# A minibinder interface on the ADP-ribose pyrophosphatase YjhB

The target is YjhB, a NUDIX-family ADP-ribose pyrophosphatase from Actinomycetes. The site considered here spans a helix, short stretches of strand and the loops around them.

Target sequence: MPKELLPPEQFYASLATNYTSGLGFITNPTGDILLVKPNYRDGWDIPGGLLDDGESPHEACSREISEELGLNLAVGDLLVVDWAMPEGDRPRPVACYLFDCGTVPADVEIRLQAEELDDYRFCSPDSAIDLVPPMTADRLSAAVTARAQRRTVYLPTA

Starting sequence of the 65-residue helical binder: SAEILEEMINALLAVFYKGNRKNRKILRKQKRKLRSGESLTEDELEELFSMMEYYAPEAFAEIMS

A model of the two together, with the target as the first chain:
């Protein structure tokens, strides 16, 4: 006999869940990567954030880029999915989706969300790795490879 | 002072890192207000202190010490 069936609401409440983020990989014409500097914590970060209810990762990525940078960019191919296991006070994994948001002009106008961000910087891939936490550095390295090879990279690697 | 209040706001933004958009929207408005030289209203202060006590009680105690 199969297990006793749960009502639909109880069944779905019983399933494993994760948080999800939508992040944007944005470069300039020389291939430098756009990073942002939050004013409330150390270190540089990739533009983006967690989903609001009812959003897809593409929609969250687009919304965050507009809010953080004042840019309206097309959200393109998925470059990286990073499955980040629970850590610290966060009780569930995060599925981090990093999308190709293309190349912006060298003279692009950035309107920073000044309440949360102190700065932005276009960094060479090598420089960017030194500015961000190791997990973020892995995402950026994977994104460079993914764009060049036109293949999505899943992290962590086996 | 405005500096102490901004420190509280930044502690909460770190707690809500990349999430909880409704609370972060409130905090951004208060920070914008402080940076313009305005004082927070009594209701705004109460809201900030309530968030600190609930979400960041250790940081709240440390800042107020």
């Amino acid at each position: 006999m199969p297990k006793e069936l749960l009502p639909p609401e109880q069944f779905y409440a019983s399933l494993a869940t994760n948080y999800t983020s939508g992040l944007g990989f944005i470069t300039n014409p020389t291939g430098d990567i756009l990073l942002v500097k939050p004013n409330y914590r150390d270190g540089w970060d990739i533009p983006g954030g967690l989903l609001d209810d009812g959003e897809s990762p593409h929609e969250a990525c687009s919304r965050e880029i507009s809010e953080e940078l004042g840019l309206n960019l097309a959200v393109g191919d998925l470059l990286v999915v990073d499955w980040a296991m629970p850590e610290g006070d966060r009780p569930r994994p995060v599925a981090c989706y990093l999308f190709d948001c293309g190349t912006v002009p060298a003279d692009v106008e950035i309107r920073l969300q000044a309440e949360e961000l102190d700065d932005y910087r276009f960094c060479s891939p090598d420089s960017a790795i030194d500015l961000v936490p190791p997990m973020t550095a892995d995402r950026l390295s994977a994104a460079v490879t993914a764009r060049a090879q036109r293949r999505t990279v899943y992290l962590p690697t086996a | 002072s405005a500096e102490i209040l901004e420190e509280m706001i930044n502690a909460l933004l770190a707690v809500f890192y990349k999430g909880n958009r409704k609370n972060r929207k409130i905090l951004r408005k208060q920070k914008r207000k402080l940076r313009s030289g305005e004082s927070l209203t009594e209701d705004e202060l109460e809201e900030l202190f309530s968030m600190m006590e609930y979400y960041a009680p250790e940081a709240f105690a440390e800042i107020m010490s």

Nothing here is measured in an assay: every structure and every effect on binding is a model's prediction.

The target's helix presents R63, E64, E67 and E68, and its strands include G48, G49 and L50. One loop carries N39, Y40 and R41, with D45 and D52 on nearby loop segments, and another runs from Q113 to E116. All mutations are in the binder, and each mutant is compared with the template, meaning the best design so far.

## The binder's loop and second helix

Y17->E/R32->H is predicted to be affinity-reducing. In the template, Y17 lies against target Y40 and R41 and hydrogen-bonds to R41 and D45, while R32 forms a salt bridge with target E115. The mutant has no reliable docked position. Glutamate may be repelled by D45, and the mostly neutral histidine is a poor substitute in an ion pair.

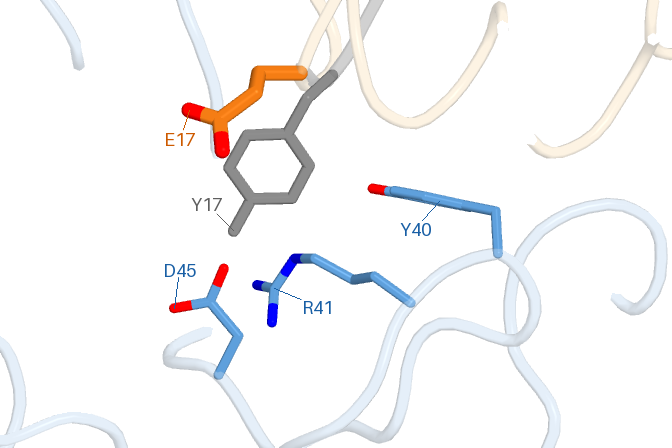
Y17->E beside target Y40, R41 and D45, with the old side chain gray, the new one orange and target residues blue. These views use one predicted model apiece and draw its polar contacts as dashes; the description keeps to bonds found in a majority of the models.

The K18->A/R35->M mutant should bind less tightly than the template. K18 pairs with target D45, donates hydrogen bonds to the backbone of I46 and G48, and shares a main-chain hydrogen bond with L50. R35 bonds to the backbone of target A114. Neither replacement offers a side-chain donor, which may be why the model cannot place the binder confidently.

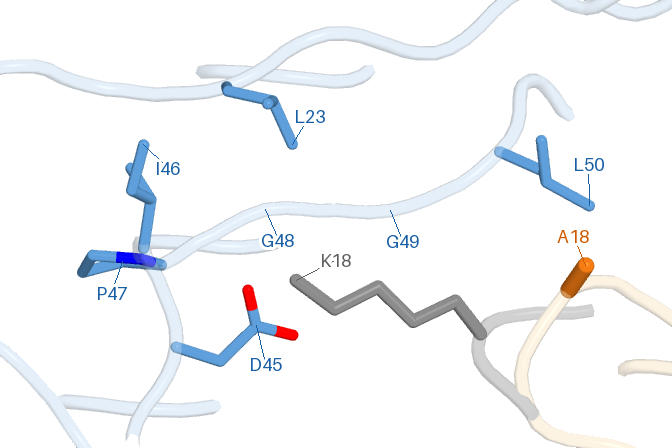
K18->A laid onto the template's pose, near target D45, I46, G48 and L50.

The expected outcome of R21->K/R24->L is a loss of binding. R21 bridges target D52 and E67 despite the like charge of nearby R63, and R24 pairs with target E116. Lysine keeps the charge but lacks arginine's broad guanidinium group, and leucine is uncharged. The resulting pose is too uncertain to show new contacts.

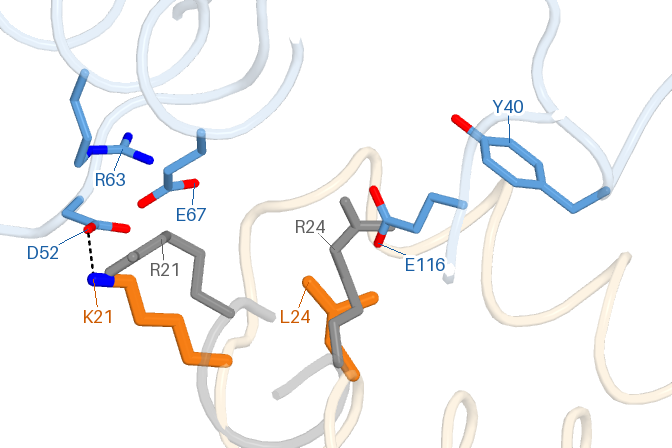
R21->K/R24->L with target D52, R63, E67 and E116.

With Y17->K/K18->H, modelled binding is diminished and no dependable pose emerges. The loop gives up both the ring that rests on target Y40 and the amine that reaches target D45. Moving the positive charge one position along evidently does not compensate.

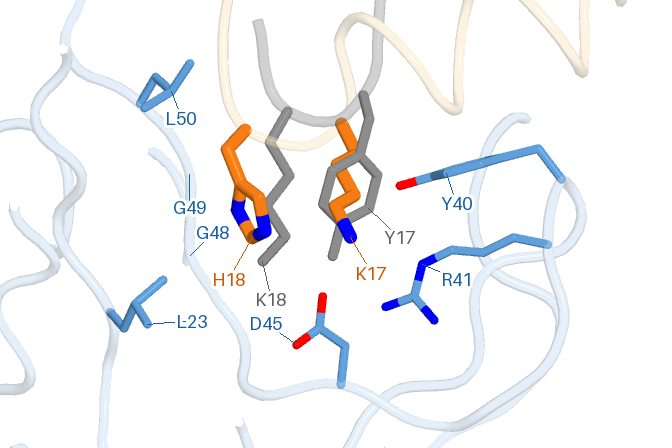
Y17->K/K18->H among target Y40, R41, D45 and G48.

K18->Q/R28->L is predicted to weaken binding. R28 normally lies along target Q113, E115 and E116, forming a salt bridge with the last. Glutamine at 18 can still donate hydrogen bonds, but both positions lose their charge opposite acidic partners, and the docking becomes uncertain.

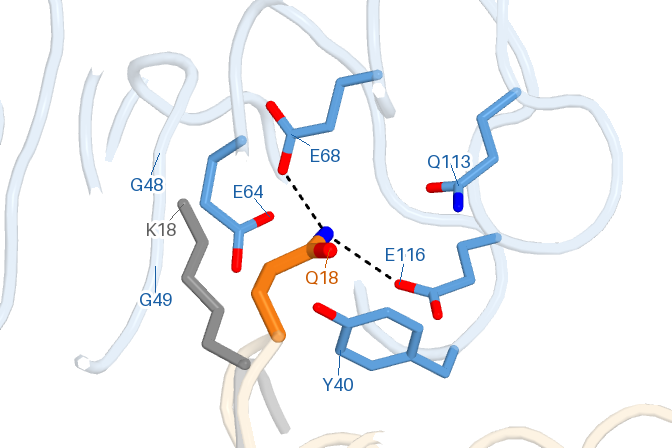
K18->Q with target G48, G49, E64 and E68.

K18->N/R24->H is computed to be strongly affinity-reducing, with no trustworthy placement. Asparagine is probably too short to reach the target backbone as K18 does, and histidine is unlikely to preserve the salt bridge to target E116.

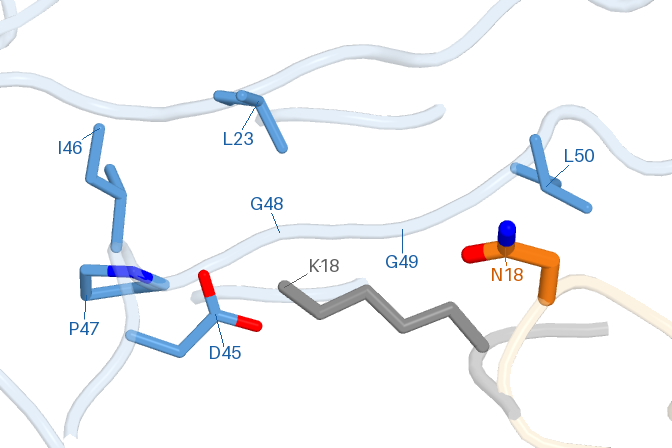
K18->N superposed on the template's pose, with target D45, I46, G48 and G49.

## Positions facing Y40 and the acidic loop

The N10->D/R24->Y mutant should bind much less tightly than the template. N10, in the first helix, rests against target Y40. The mutations add a negative charge there and remove the positive one facing target E116, a plausible double penalty at an acidic site, although the unresolved pose cannot confirm it.

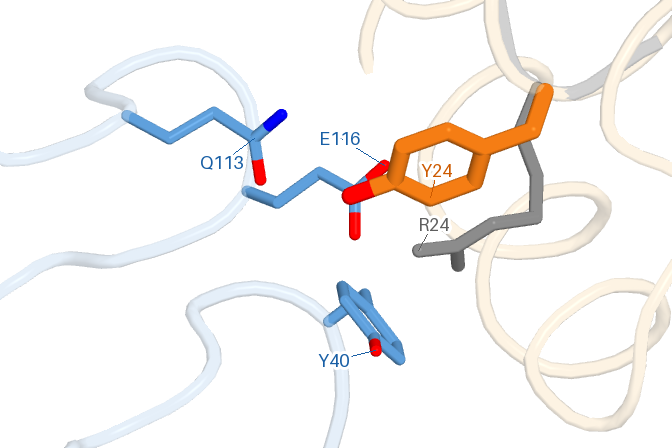
R24->Y overlaid on the template's pose, near target Y40, Q113 and E116.

The predicted outcome of N10->Q/R21->K is weaker binding, without a convincing pose. Both mutations are conservative, so net charge alone cannot account for the result. Arginine's shape may matter for spanning target D52 and E67, or the longer amide may fit poorly against target Y40.

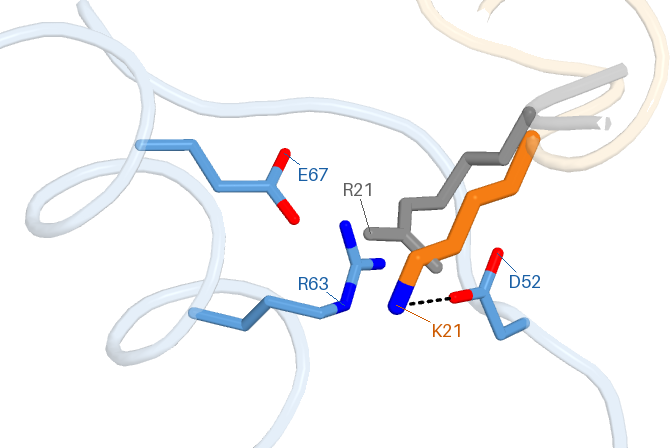
R21->K with target D52, R63 and E67.

For R24->E/R28->L, computed binding is diminished. Both arginines that pair with target E116 are gone, and one gives way to a carboxylate that would be expected to repel it. The model settles on no clear arrangement.

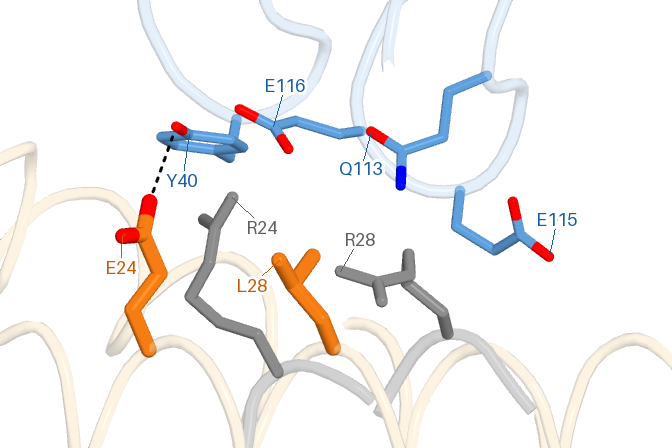
R24->E/R28->L facing target Q113, E115 and E116.

G19->V/R24->Q is also predicted to weaken binding and leaves the pose in doubt. G19 only grazes target L50, but a branched residue could restrict the loop's backbone. Glutamine at 24 is polar yet cannot form the ion pair with target E116.

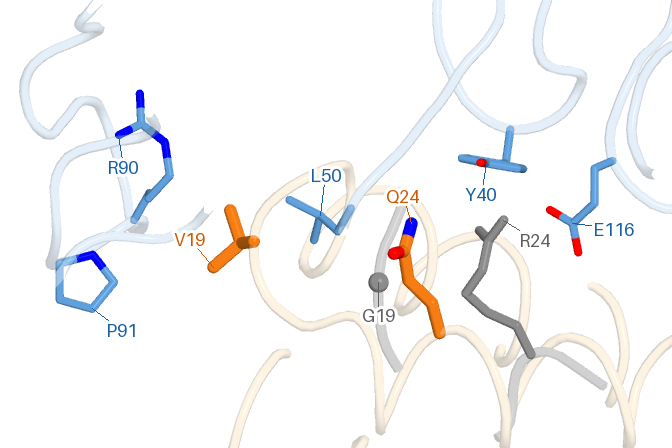
G19->V/R24->Q with target Y40, L50 and E116.

N10->D/R28->M is modelled as affinity-reducing, again with an ambiguous placement. Methionine has much of the length that lets R28 lie along the target's acidic loop, but none of the charge. The aspartate beside target Y40 may contribute to the loss as well.

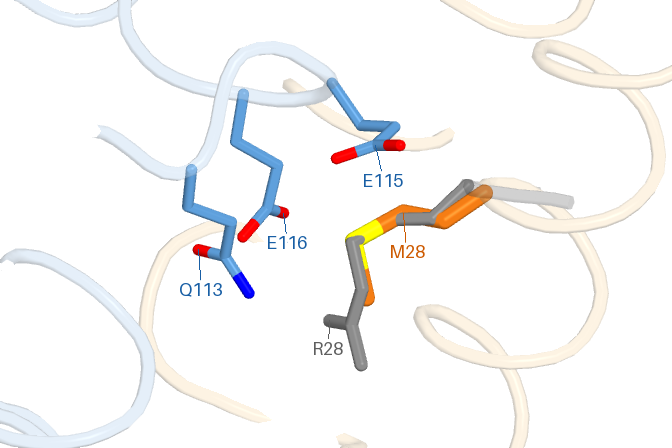
R28->M beside target Q113, E115 and E116.

The L13->E/K31->E mutant should bind far less tightly than the template. L13 packs against target Y40 and E116, while K31 hydrogen-bonds to target N39 and the backbone of E115. No credible pose is found, consistent with repulsion between the new glutamates and the target's own.

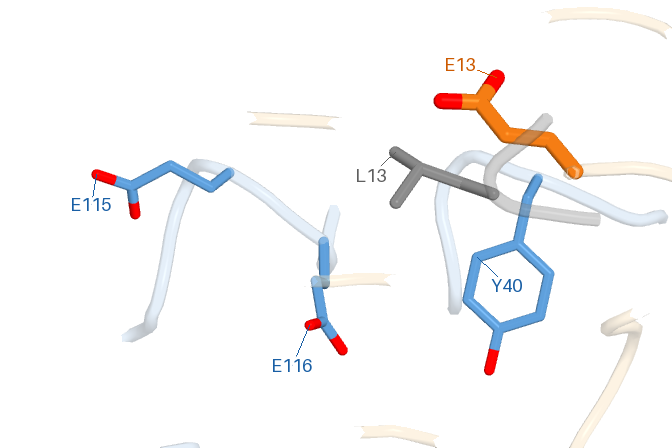
L13->E near target Y40, E115 and E116.

## The first helix and the adjoining loop

The expected outcome of L13->F/K18->R is a gain in binding. F13 keeps leucine's partners, target Y40 and E116, and offers them a broader surface. R18 retains the hydrogen bonds to the target backbone at I46, G48 and L50, and packs against D45 without a salt bridge in this model. Binder Y17 now also packs on D45, while N10 eases away from Y40. An aromatic ring and a larger cation both seem to suit these positions, though their shares cannot be separated. This mutant becomes the template.

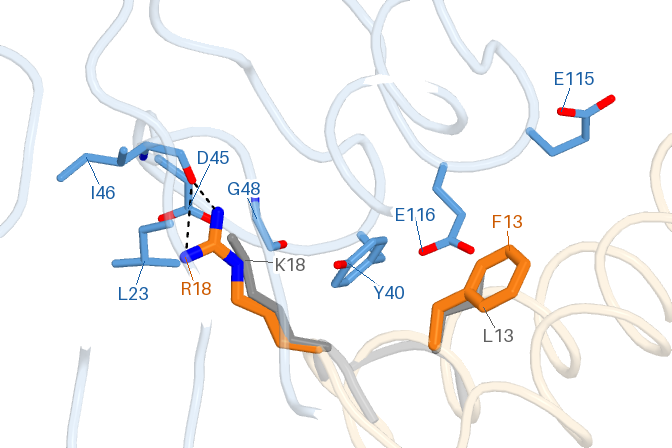
L13->F/K18->R with target Y40, D45, I46, G48 and E116.

With A14->D/Y54->I, predicted binding is greatly enhanced. A14 hardly reaches target Y40, whereas D14 packs against Y40 and R41 and makes both a salt bridge and a backbone hydrogen bond with R41. Binder R24 and R28 also gain salt bridges to target E64 and E67, respectively. An acid plausibly fits here because it meets a basic residue. Position 54, in the third helix, has no lasting target contact before or after, but an indirect contribution remains possible. Both mutations are carried forward.

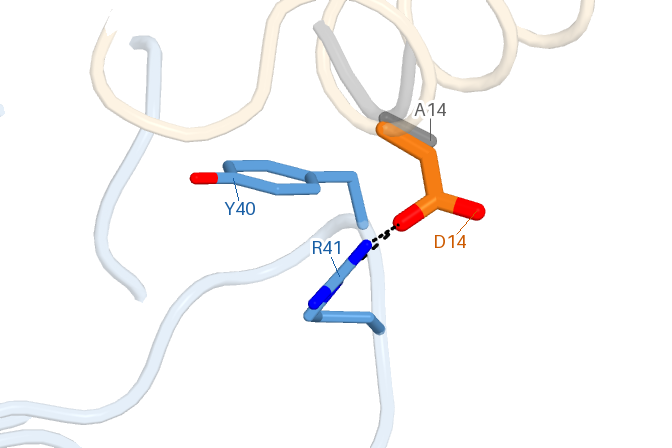
A14->D beside target Y40 and R41.

## The second helix and the margins of the interface

R24->M/R28->Q is predicted to weaken binding sharply. In the current template, these arginines link target E116 to target E64 and E67. Neutral side chains cannot maintain that network of ion pairs, the likely reason that the pose is no longer well defined.

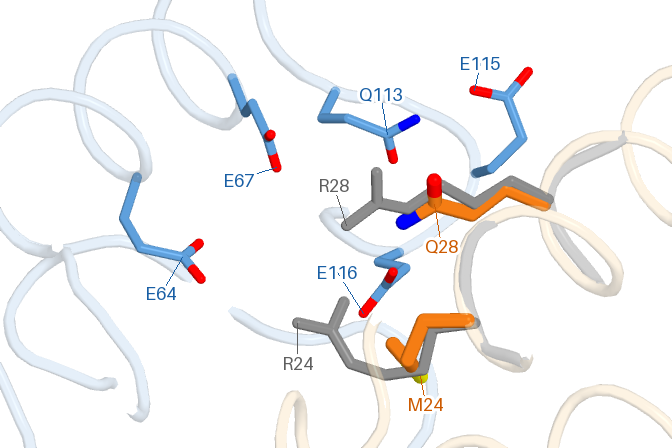
R24->M/R28->Q laid onto the template's pose, with target E64, E67, Q113, E115 and E116.

G19->I/R35->Y is computed to be strongly affinity-reducing. I19 packs against target L50 and binder Y17 gains target P38, but Y35 merely brushes target A114 where arginine bonded to its backbone. Binder D14 stops packing on target Y40, and R24 loses its bridge to target E64. The added packing appears not to repay these losses.

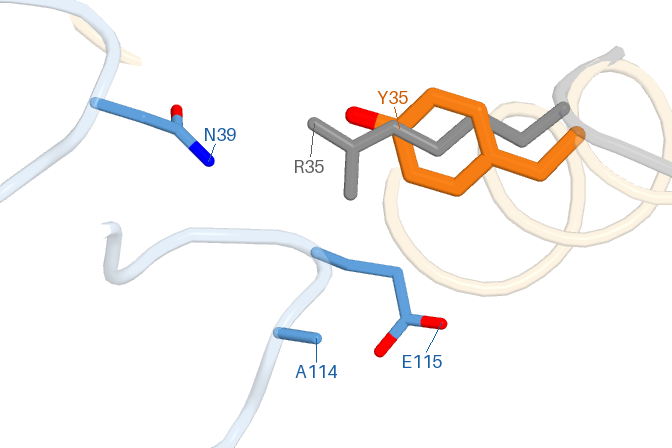
R35->Y near target N39, A114 and E115.

The N10->M/G19->V mutant should bind much less tightly than the template. M10 covers target N39 as well as Y40, where N10 has an intermittent contact. V19 packs on target L50, and binder Y17 again reaches P38. However, D14 no longer packs on target R41, Y17 loses its packing on target D45, and the main-chain bond from R18 to target L50 breaks. Bulk at 19 may displace the loop, although no mutant tests it alone.

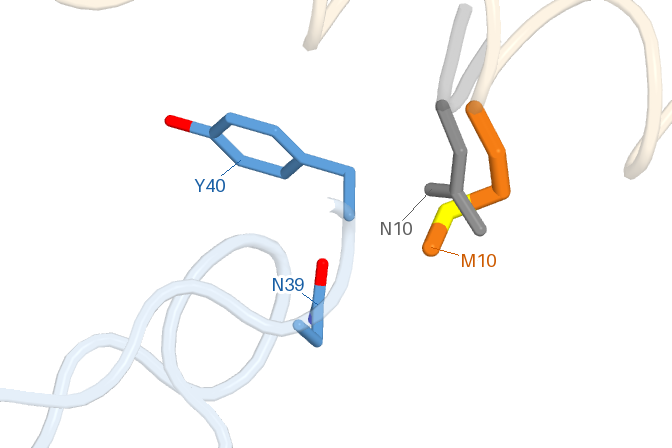
N10->M against target N39 and Y40.

The predicted outcome of N10->P/R35->K is a large loss of binding. P10 scarcely meets target Y40, and proline may distort the first helix. K35 keeps arginine's charge but not its hold on target A114, and the hydrogen bond between binder K31 and target N39 disappears.

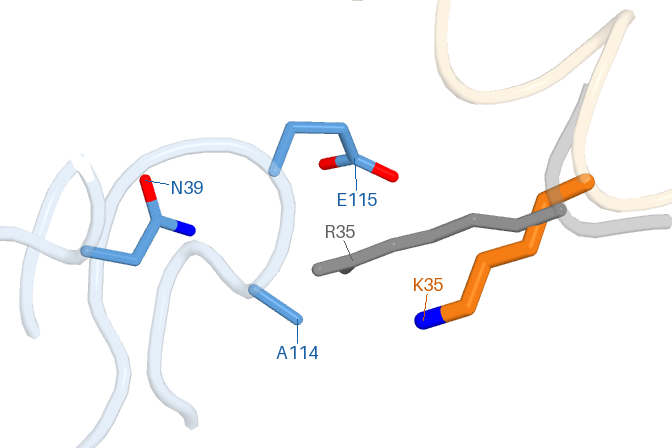
R35->K with target N39, A114 and E115.

With M8->L/K25->L, modelled binding is enhanced. Neither position, in the first and second helices respectively, touches the target consistently before or after, yet binder R18 gains a salt bridge to target E68. The leucines might steady the binder's fold, but the contacts do not explain how they act. Both are retained.

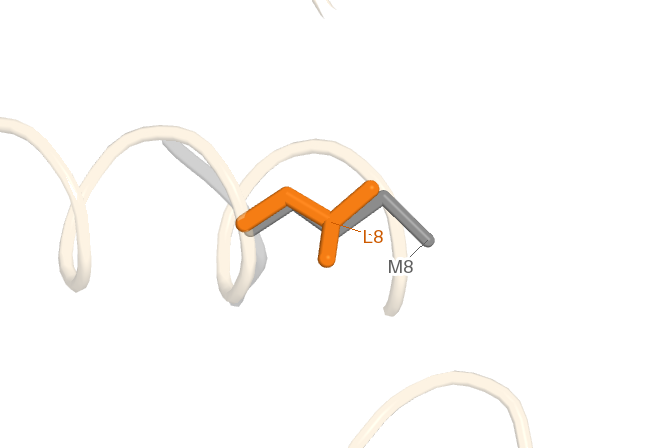
M8->L, with no target residue close enough to be drawn.

## What the target wants from a binder

The best design is this last mutant, carrying M8->L/L13->F/A14->D/K18->R/K25->L/Y54->I. Its interface is modelled with confidence, and its predicted binding is far better than that of the starting design.

Final sequence: SAEILEELINALFDVFYRGNRKNRLILRKQKRKLRSGESLTEDELEELFSMMEIYAPEAFAEIMS

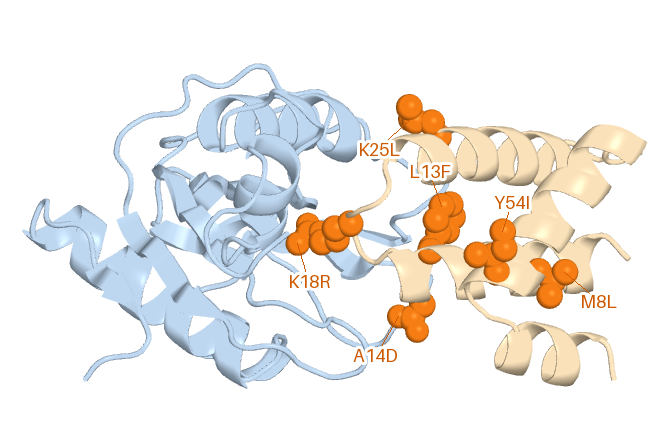
The final complex, with the target pale blue, the binder pale orange and side chains that differ from the start as orange spheres.

The predictions favor long, positively charged side chains across the acidic part of the site. Binder R18 bonds to the target backbone at I46, G48 and L50, and in the final model pairs with D45 and E68. Binder R21 spans target D52 and E67, while R24 and R28 connect target E64 and E67 to E116. Binder K31, R32 and R35 hold target N39, E115 and A114. Around target Y40 and R41, the favored arrangement is phenylalanine at binder position 13, aspartate at 14 and tyrosine at 17.

The predictions disfavor neutralizing or reversing the basic positions, swapping R21 or R35 for lysine, placing acids at 10, 13 or 17, and replacing G19 with a branched residue. No replacement of N10 appears in an improved mutant. Because mutations always come in pairs, these preferences remain inferences, but they suggest adding negative charge only opposite a basic partner such as target R41, and adding bulk only where the existing polar contacts survive.